# Fitting a two-helix minibinder to a WYL domain

A surface that mixes greasy and charged side chains asks two things of a binder: cover the hydrocarbon closely, and avoid stranding the charges beside it. The site on this WYL domain-containing protein from Enterococcaceae poses that problem, with aromatic residues and prolines lying among lysines and glutamates.

Target sequence: MYELFRFMYAGKEVTFTFRFWGIIEAALDKLPNGKVIKRYEDDSVIIEATAYDTGVIMWLLSQGKNVQVLSPPYFVEKIKLEIESMQKRYTT

Starting binder, 74 residues: SEDLSDLSAEDREFIREMAREFQENLRYLREEARREGNDEDDQALIRITREQFRRFLEEVREFRERVRRERAAQ

A model of the two together, with the target as the first chain:
Amino acid sequence: MYELFRFMYAGKEVTFTFRFWGIIEAALDKLPNGKVIKRYEDDSVIIEATAYDTGVIMWLLSQGKNVQVLSPPYFVEKIKLEIESMQKRYTT
Amino acid sequence: SEDLSDLSAEDREFIREMAREFQENLRYLREEARREGNDEDDQALIRITREQFRRFLEEVREFRERVRRERAAQ
Repeated sequence: MYELFRFMYAGKEVTFTFRFWGIIEAALDKLPNGKVIKRYEDDSVIIEATAYDTGVIMWLLSQGKNVQVLSPPYFVEKIKLEIESMQKRYTT
Repeated sequence: SEDLSDLSAEDREFIREMAREFQENLRYLREEARREGNDEDDQALIRITREQFRRFLEEVREFRERVRRERAAQ
């Protein structure tokens, strides 16, 4: 683990953005401080929210292909690494 | 100046990875903005993304100050 990463993010909430193709009301119920920043023509939205990162990661993963985390960069990397690990469970 | 020699090789690599991820997502958002007309919401989202990276760089600077204080106290 990077010393800089531990300094920055230990014990902190994360403010993050994600694109969401699922039911918007479900996301806002899960993330009551969530704000819709942008609405796209395909009915997807960008939401900005703040939450503790371990709990919110589980919810984000539960949404499958309906979620794309966009920022901050370390949070995007955490999601990518988890998805890669999940994929490895299915490949041989 | 951008002298990061007071950071470990691992922490310098972490900074590079975060910069790379930032650039990839900024490129993605700019491409989406071009397709969607580059309205005020697109511009706000790009500003939010850039601000998050600026805050990351400020935290790097704060960490470097802590490291220097700890070295001076030893």

All structures and outcomes here are computed, and none is measured. Each step mutates the template, meaning the best design so far.

## Helix 1 and the connecting loop

Step 1 combines E21→Q, E32→K and E36→D in helix 1 and is predicted to be strongly deleterious. In the template, E21 and E32 form salt bridges with the target's K80 and R19, while E36 rests against its Y40. The variant has no reliable pose. Neutralizing one bridging charge and reversing another could explain this, but the mutations cannot be judged separately.

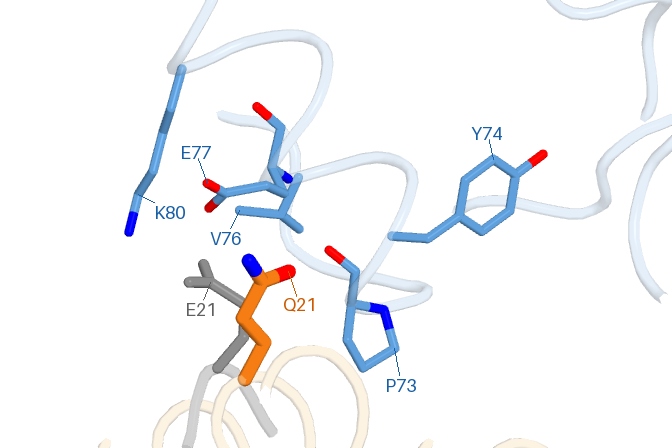
E21→Q laid onto the earlier pose near the target's P73, E77 and K80, with the old side chain gray, the new one orange and target residues blue. Dashes in these pictures mark polar contacts in a single prediction; the discussion ignores those that don't recur across predictions.

Step 2, Y28→E in helix 1, scores far below the template. The tyrosine hydrogen-bonds to the target's R19 and Q68 and lies against Q68 and L70. With glutamate, no clear placement emerges, perhaps because this template relies on the ring's packing.

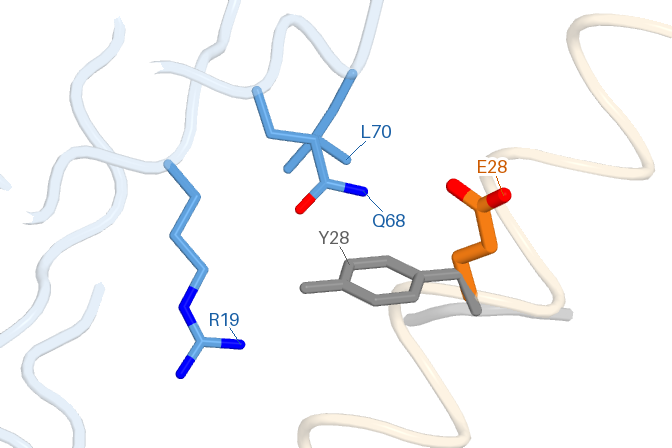
Y28→E laid onto the earlier pose beside the target's R19, Q68 and L70.

In step 3, M18→Y is computed to be unfavorable. This helix 1 methionine covers the target's P73 and Y74, and the variant's position is uncertain. A flexible chain may fit those rings more easily than a rigid tyrosine does.

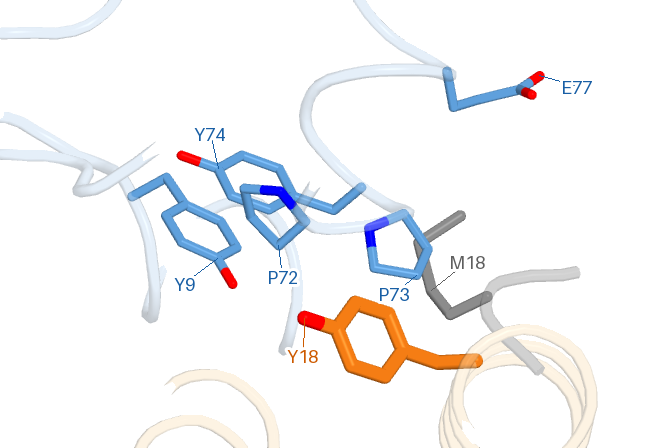
M18→Y near the target's P72, P73 and Y74.

Step 4 brings I15→L and R35→Q in helix 1 together with D39→E in the loop, and is far inferior by the score. Only D39 has a steady contact beforehand, a salt bridge to the target's K38. Glutamate keeps that charge, so the contacts do not readily explain why no dependable pose results.

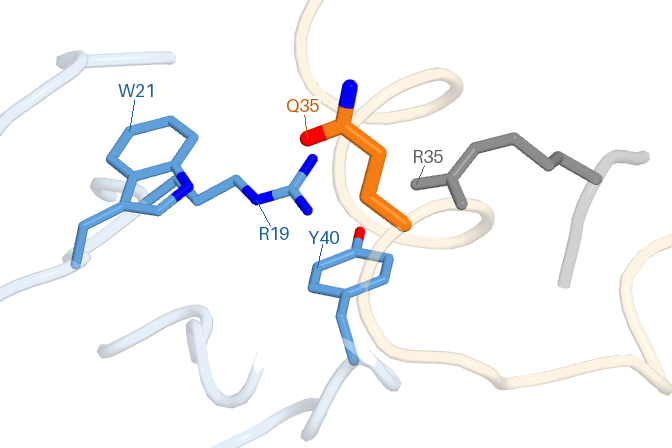
R35→Q laid onto the earlier pose near the target's R19, W21 and Y40.

## The target's N-terminus and its lysines

Step 5, F63→Y in helix 2, is predicted to stabilize the complex. Phenylalanine touches only the target's L4, whereas tyrosine meets E3, L4 and F7. The hydroxyl may suit this partly polar edge while the ring continues to pack. Y63 joins the template.

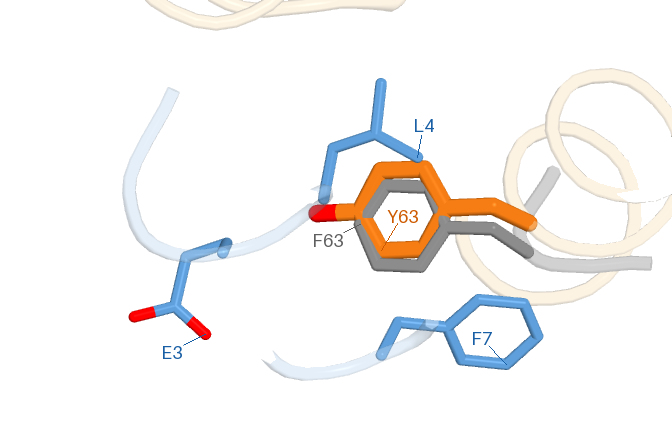
F63→Y beside the target's E3, L4 and F7.

E21→D, step 6, is computed to be highly unfavorable. From helix 1, the glutamate lies along the target's P73, V76 and K80 and pairs with K80's charge, despite the nearby E77. The aspartate variant cannot be placed with confidence. Being a carbon shorter, it may lack the reach for those contacts.

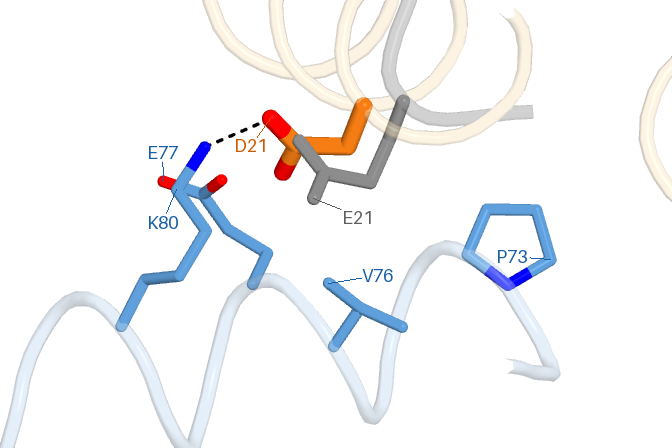
E21→D near the target's P73, V76, E77 and K80.

Step 7 makes D39→A in the loop and scores far below the template. Alanine cannot form the salt bridge to the target's K38, and no trustworthy pose remains.

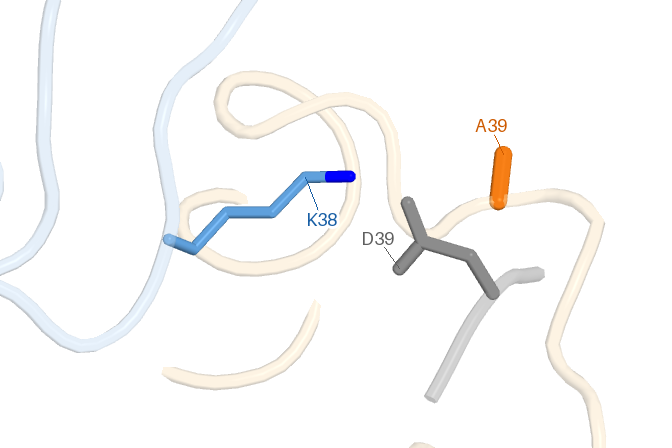
D39→A laid onto the earlier pose beside the target's K38.

Step 8, D39→G, is predicted to be strongly deleterious. It removes the same bridge and also leaves the pose unresolved. Along with step 4, this suggests that these templates need aspartate's charge and short geometry in the loop, although glutamate is never tested alone.

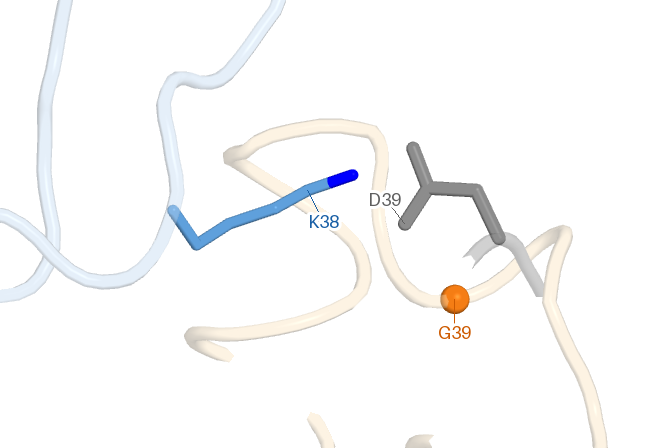
D39→G laid onto the earlier pose next to the target's K38.

## Helix 2 and the target's first residues

For step 9, R66→K is predicted to be neutral. Both residues lean on the target's F7 from late in helix 2, so a long, positively charged side chain of either kind seems to serve. The template keeps R66.

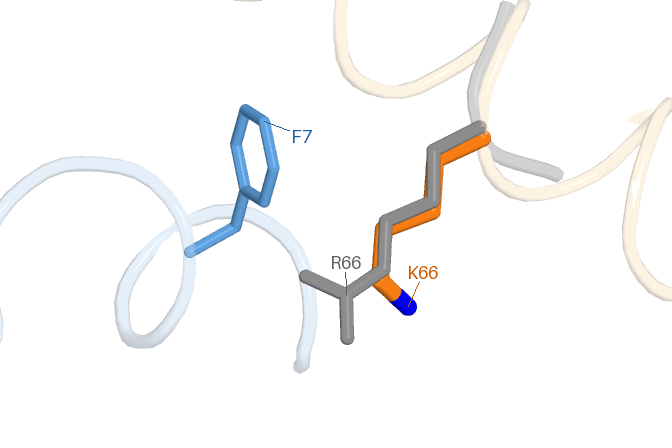
R66→K beside the target's F7.

Step 10, E59→D in helix 2, scores about level with the template. Either acid touches the target's M8, and the binder's V60 picks up a contact with its L4. Shortening seems tolerable where the acid is only packing, and E59 stays.

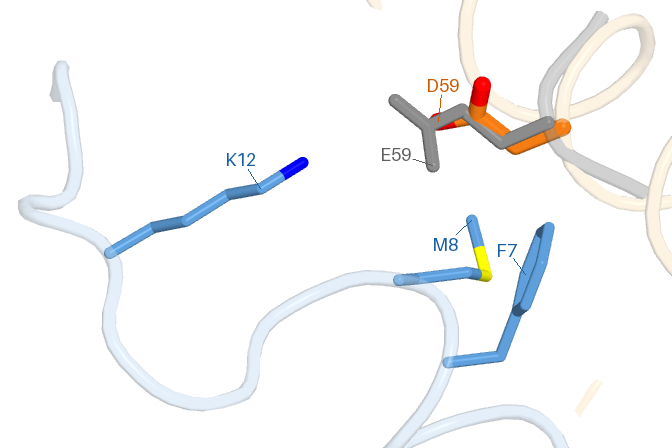
E59→D near the target's F7, M8 and K12.

Step 11 combines D11→F in helix 1 with D41→R and Y63→A in helix 2, and is predicted to destabilize the complex severely. F11 still touches the target's L4 but gives up aspartate's hydrogen bonds to the M1 and L4 backbone. R41 only grazes the target's I37 and K38, bringing a positive charge toward a lysine. A63 loses tyrosine's packing, and the binder's F56 and E59 leave the target's M8. Any of the mutations could contribute.

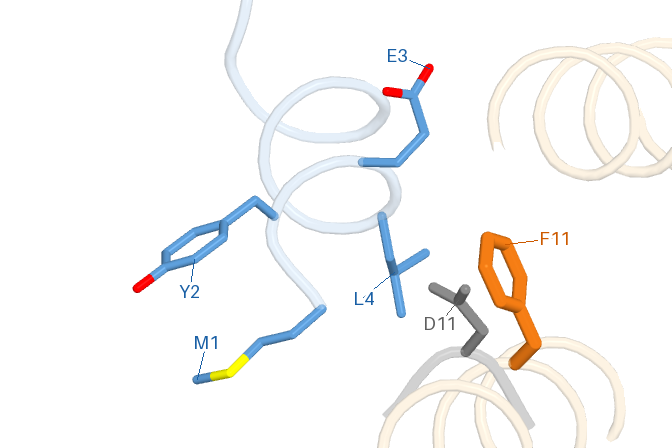
D11→F beside the target's M1, Y2, E3 and L4.

In step 12, E17→K in helix 1 plus D41→R and E59→P in helix 2 prove far inferior by the score. The template's E17 sits near the target's like-charged E77, D41 against its K38 and E59 against its M8. The variant has no convincing pose. Lysine might relieve a repulsion, but arginine could add another, and proline tends to disrupt a helix.

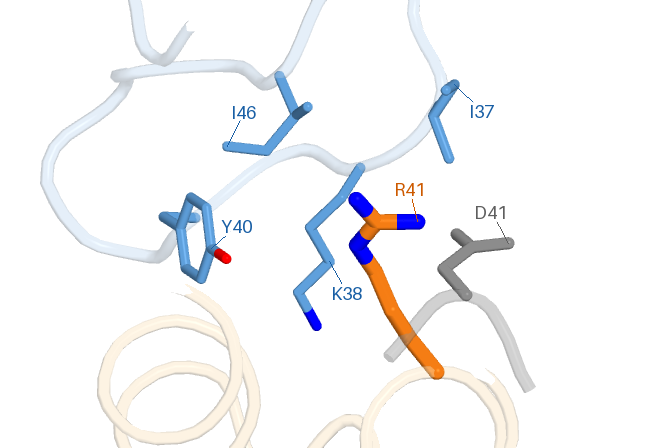
D41→R laid onto the earlier pose near the target's I37, K38 and Y40.

## Around the target's P73 and Y74

Step 13 makes F14→T and E17→M in helix 1 and F56→L in helix 2, a set computed to be unfavorable. F14 spans the target's M1, L4, F5 and Y74, while threonine reaches only L4. M17 packs against the target's E77 without repelling it, and L56 keeps the contact with its M8 and adds P73. Lost coverage at position 14 is a plausible cause, though it is not isolated.

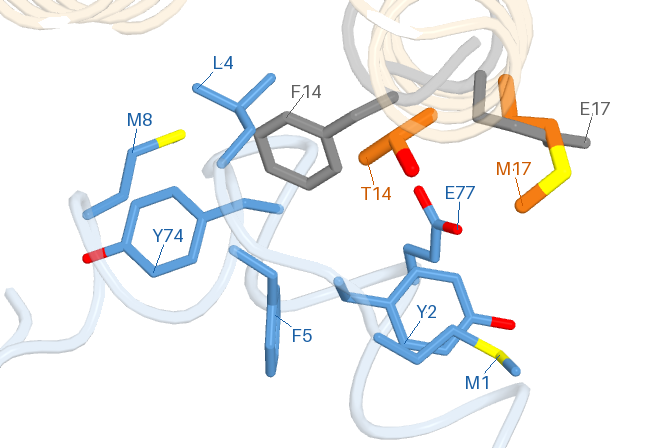
F14→T and E17→M near the target's L4, F5, Y74 and E77.

Step 14, E32→G in helix 1, is predicted to be beneficial. Glycine gives up the salt bridge to the target's R19 and the contact with its Y40. Elsewhere, the binder's F22 settles onto the target's P72, P73 and Y74, and its E17 and E21 no longer crowd the target's E77. The gain therefore seems indirect, with helix 1 sitting differently. G32 is carried forward.

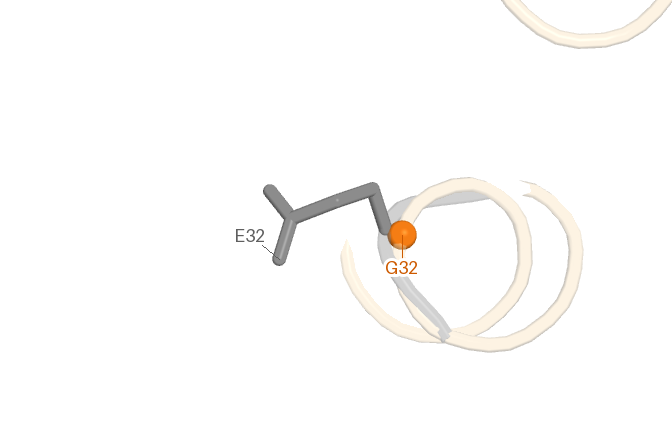
E32→G with the old binder laid onto the new pose, where no target residue is near enough to be drawn.

Step 15 joins E17→R in helix 1 to D41→E and T49→Q in helix 2, and scores far below the template. Positions 17 and 49 previously have no steady partner. Now R17 forms a salt bridge with the target's E77 and Q49 hydrogen-bonds to its L70 backbone, while position 41 stays against its K38. However, the binder shifts: F22 leaves the target's P72, P73 and Y74, and E21 regains K80 but approaches E77 again. The new polar contacts apparently do not repay the lost packing.

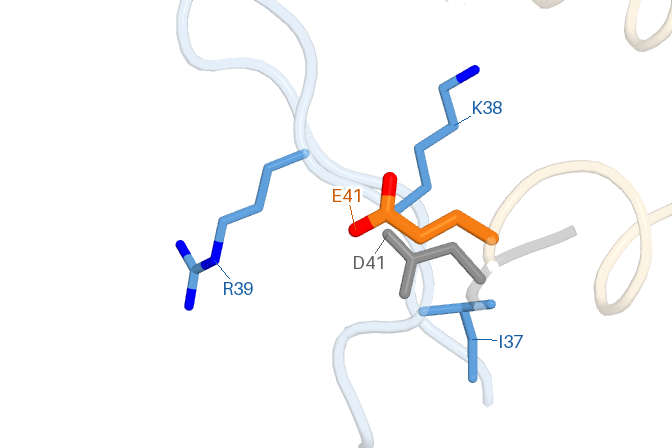
D41→E beside the target's I37, K38 and R39.

Step 16, with F14→W and Y28→E in helix 1 and D41→E in helix 2, is superior by the score. F14 touches the target's Y2, L4 and F5, whereas tryptophan covers F5, R6 and Y74 and hydrogen-bonds to E77. Position 41 stays against the target's K38, and the binder's E62 loses a salt bridge to its K12. Y28 has no steady contact in this template, which may be why glutamate is tolerated here, unlike in step 2. Tryptophan is a likely contributor, but no variant tests it alone. All three mutations enter the template.

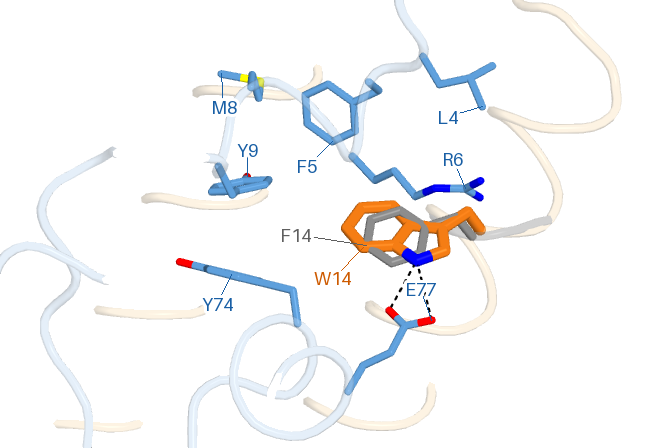
F14→W among the target's F5, R6, Y74 and E77.

## The target-facing side of helix 2

Step 17, F56→I, is computed to be highly unfavorable. The phenylalanine nests among the target's F5, Y9 and Y74, and with isoleucine the pose becomes uncertain. A smaller, branched side chain probably fills this aromatic cluster poorly.

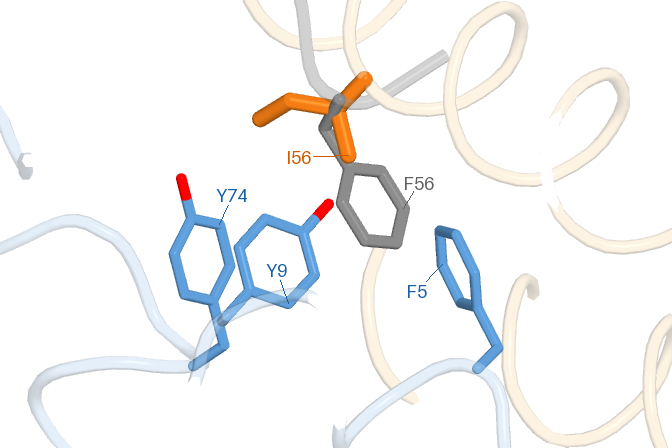
F56→I laid onto the earlier pose among the target's F5, Y9 and Y74.

In step 18, E41→Y is predicted to be deleterious. Tyrosine keeps the contact with the target's K38 and adds I37, and the binder's E62 regains its bridge to the target's K12. Yet the binder's L45 and D11 lose the target's K38 and L4, respectively. An acid may simply suit the lysine better than a bulky ring.

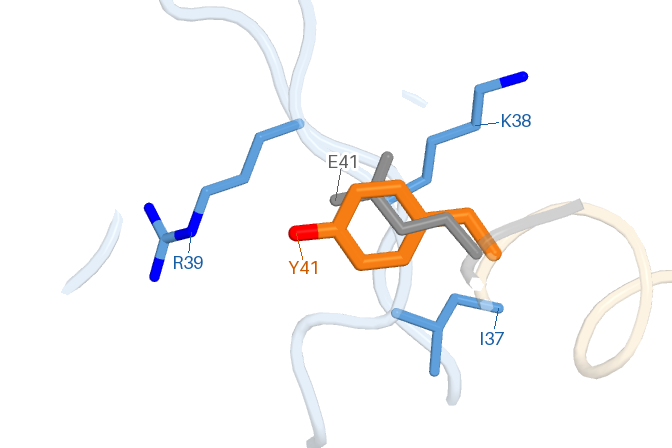
E41→Y beside the target's I37, K38 and R39.

## What this target wants

The best design is the template from step 16, which carries F14→W, Y28→E, E32→G, D41→E and F63→Y. It scores far above the start and has a confidently predicted interface.

Final sequence: SEDLSDLSAEDREWIREMAREFQENLRELREGARREGNDEEDQALIRITREQFRRFLEEVREYRERVRRERAAQ

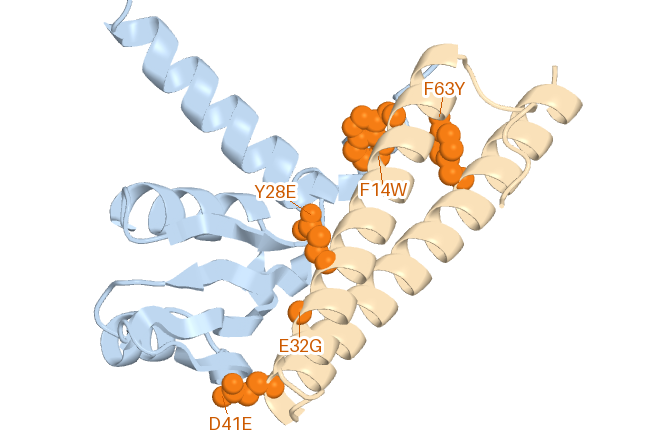
The whole final complex, with the target pale blue, the binder pale orange and side chains that differ from the start as orange spheres.

The predictions favor close coverage of the target's F5, Y9, P72, P73 and Y74. The binder supplies it with aromatic rings at W14, F22 and F56 and a flexible M18. Its Y63 packs against the target's F5 and hydrogen-bonds to the E3 backbone, while its D11 bonds to the F5 backbone.

Along the target's strands, the modelled binder uses aliphatic L45 and I48 to cover I37, and a polar Q52 to hydrogen-bond with T15 and S71, though none of these binder positions is varied. The target's K38 is best met with acids: the binder's E36 and D42 form salt bridges, and its E41 packs alongside. The predictions also favor keeping glutamate at binder position 21 and aspartate at 39, on evidence from earlier templates.

They argue against shrinking the binder's rings at 14, 56 and 63, placing tyrosine at 18 or 41, or putting arginine beside the target's K38, although several of those mutations appear only in combinations. They also suggest that an extra salt bridge is a poor trade if it pulls the binder's F22 off the target's prolines and Y74.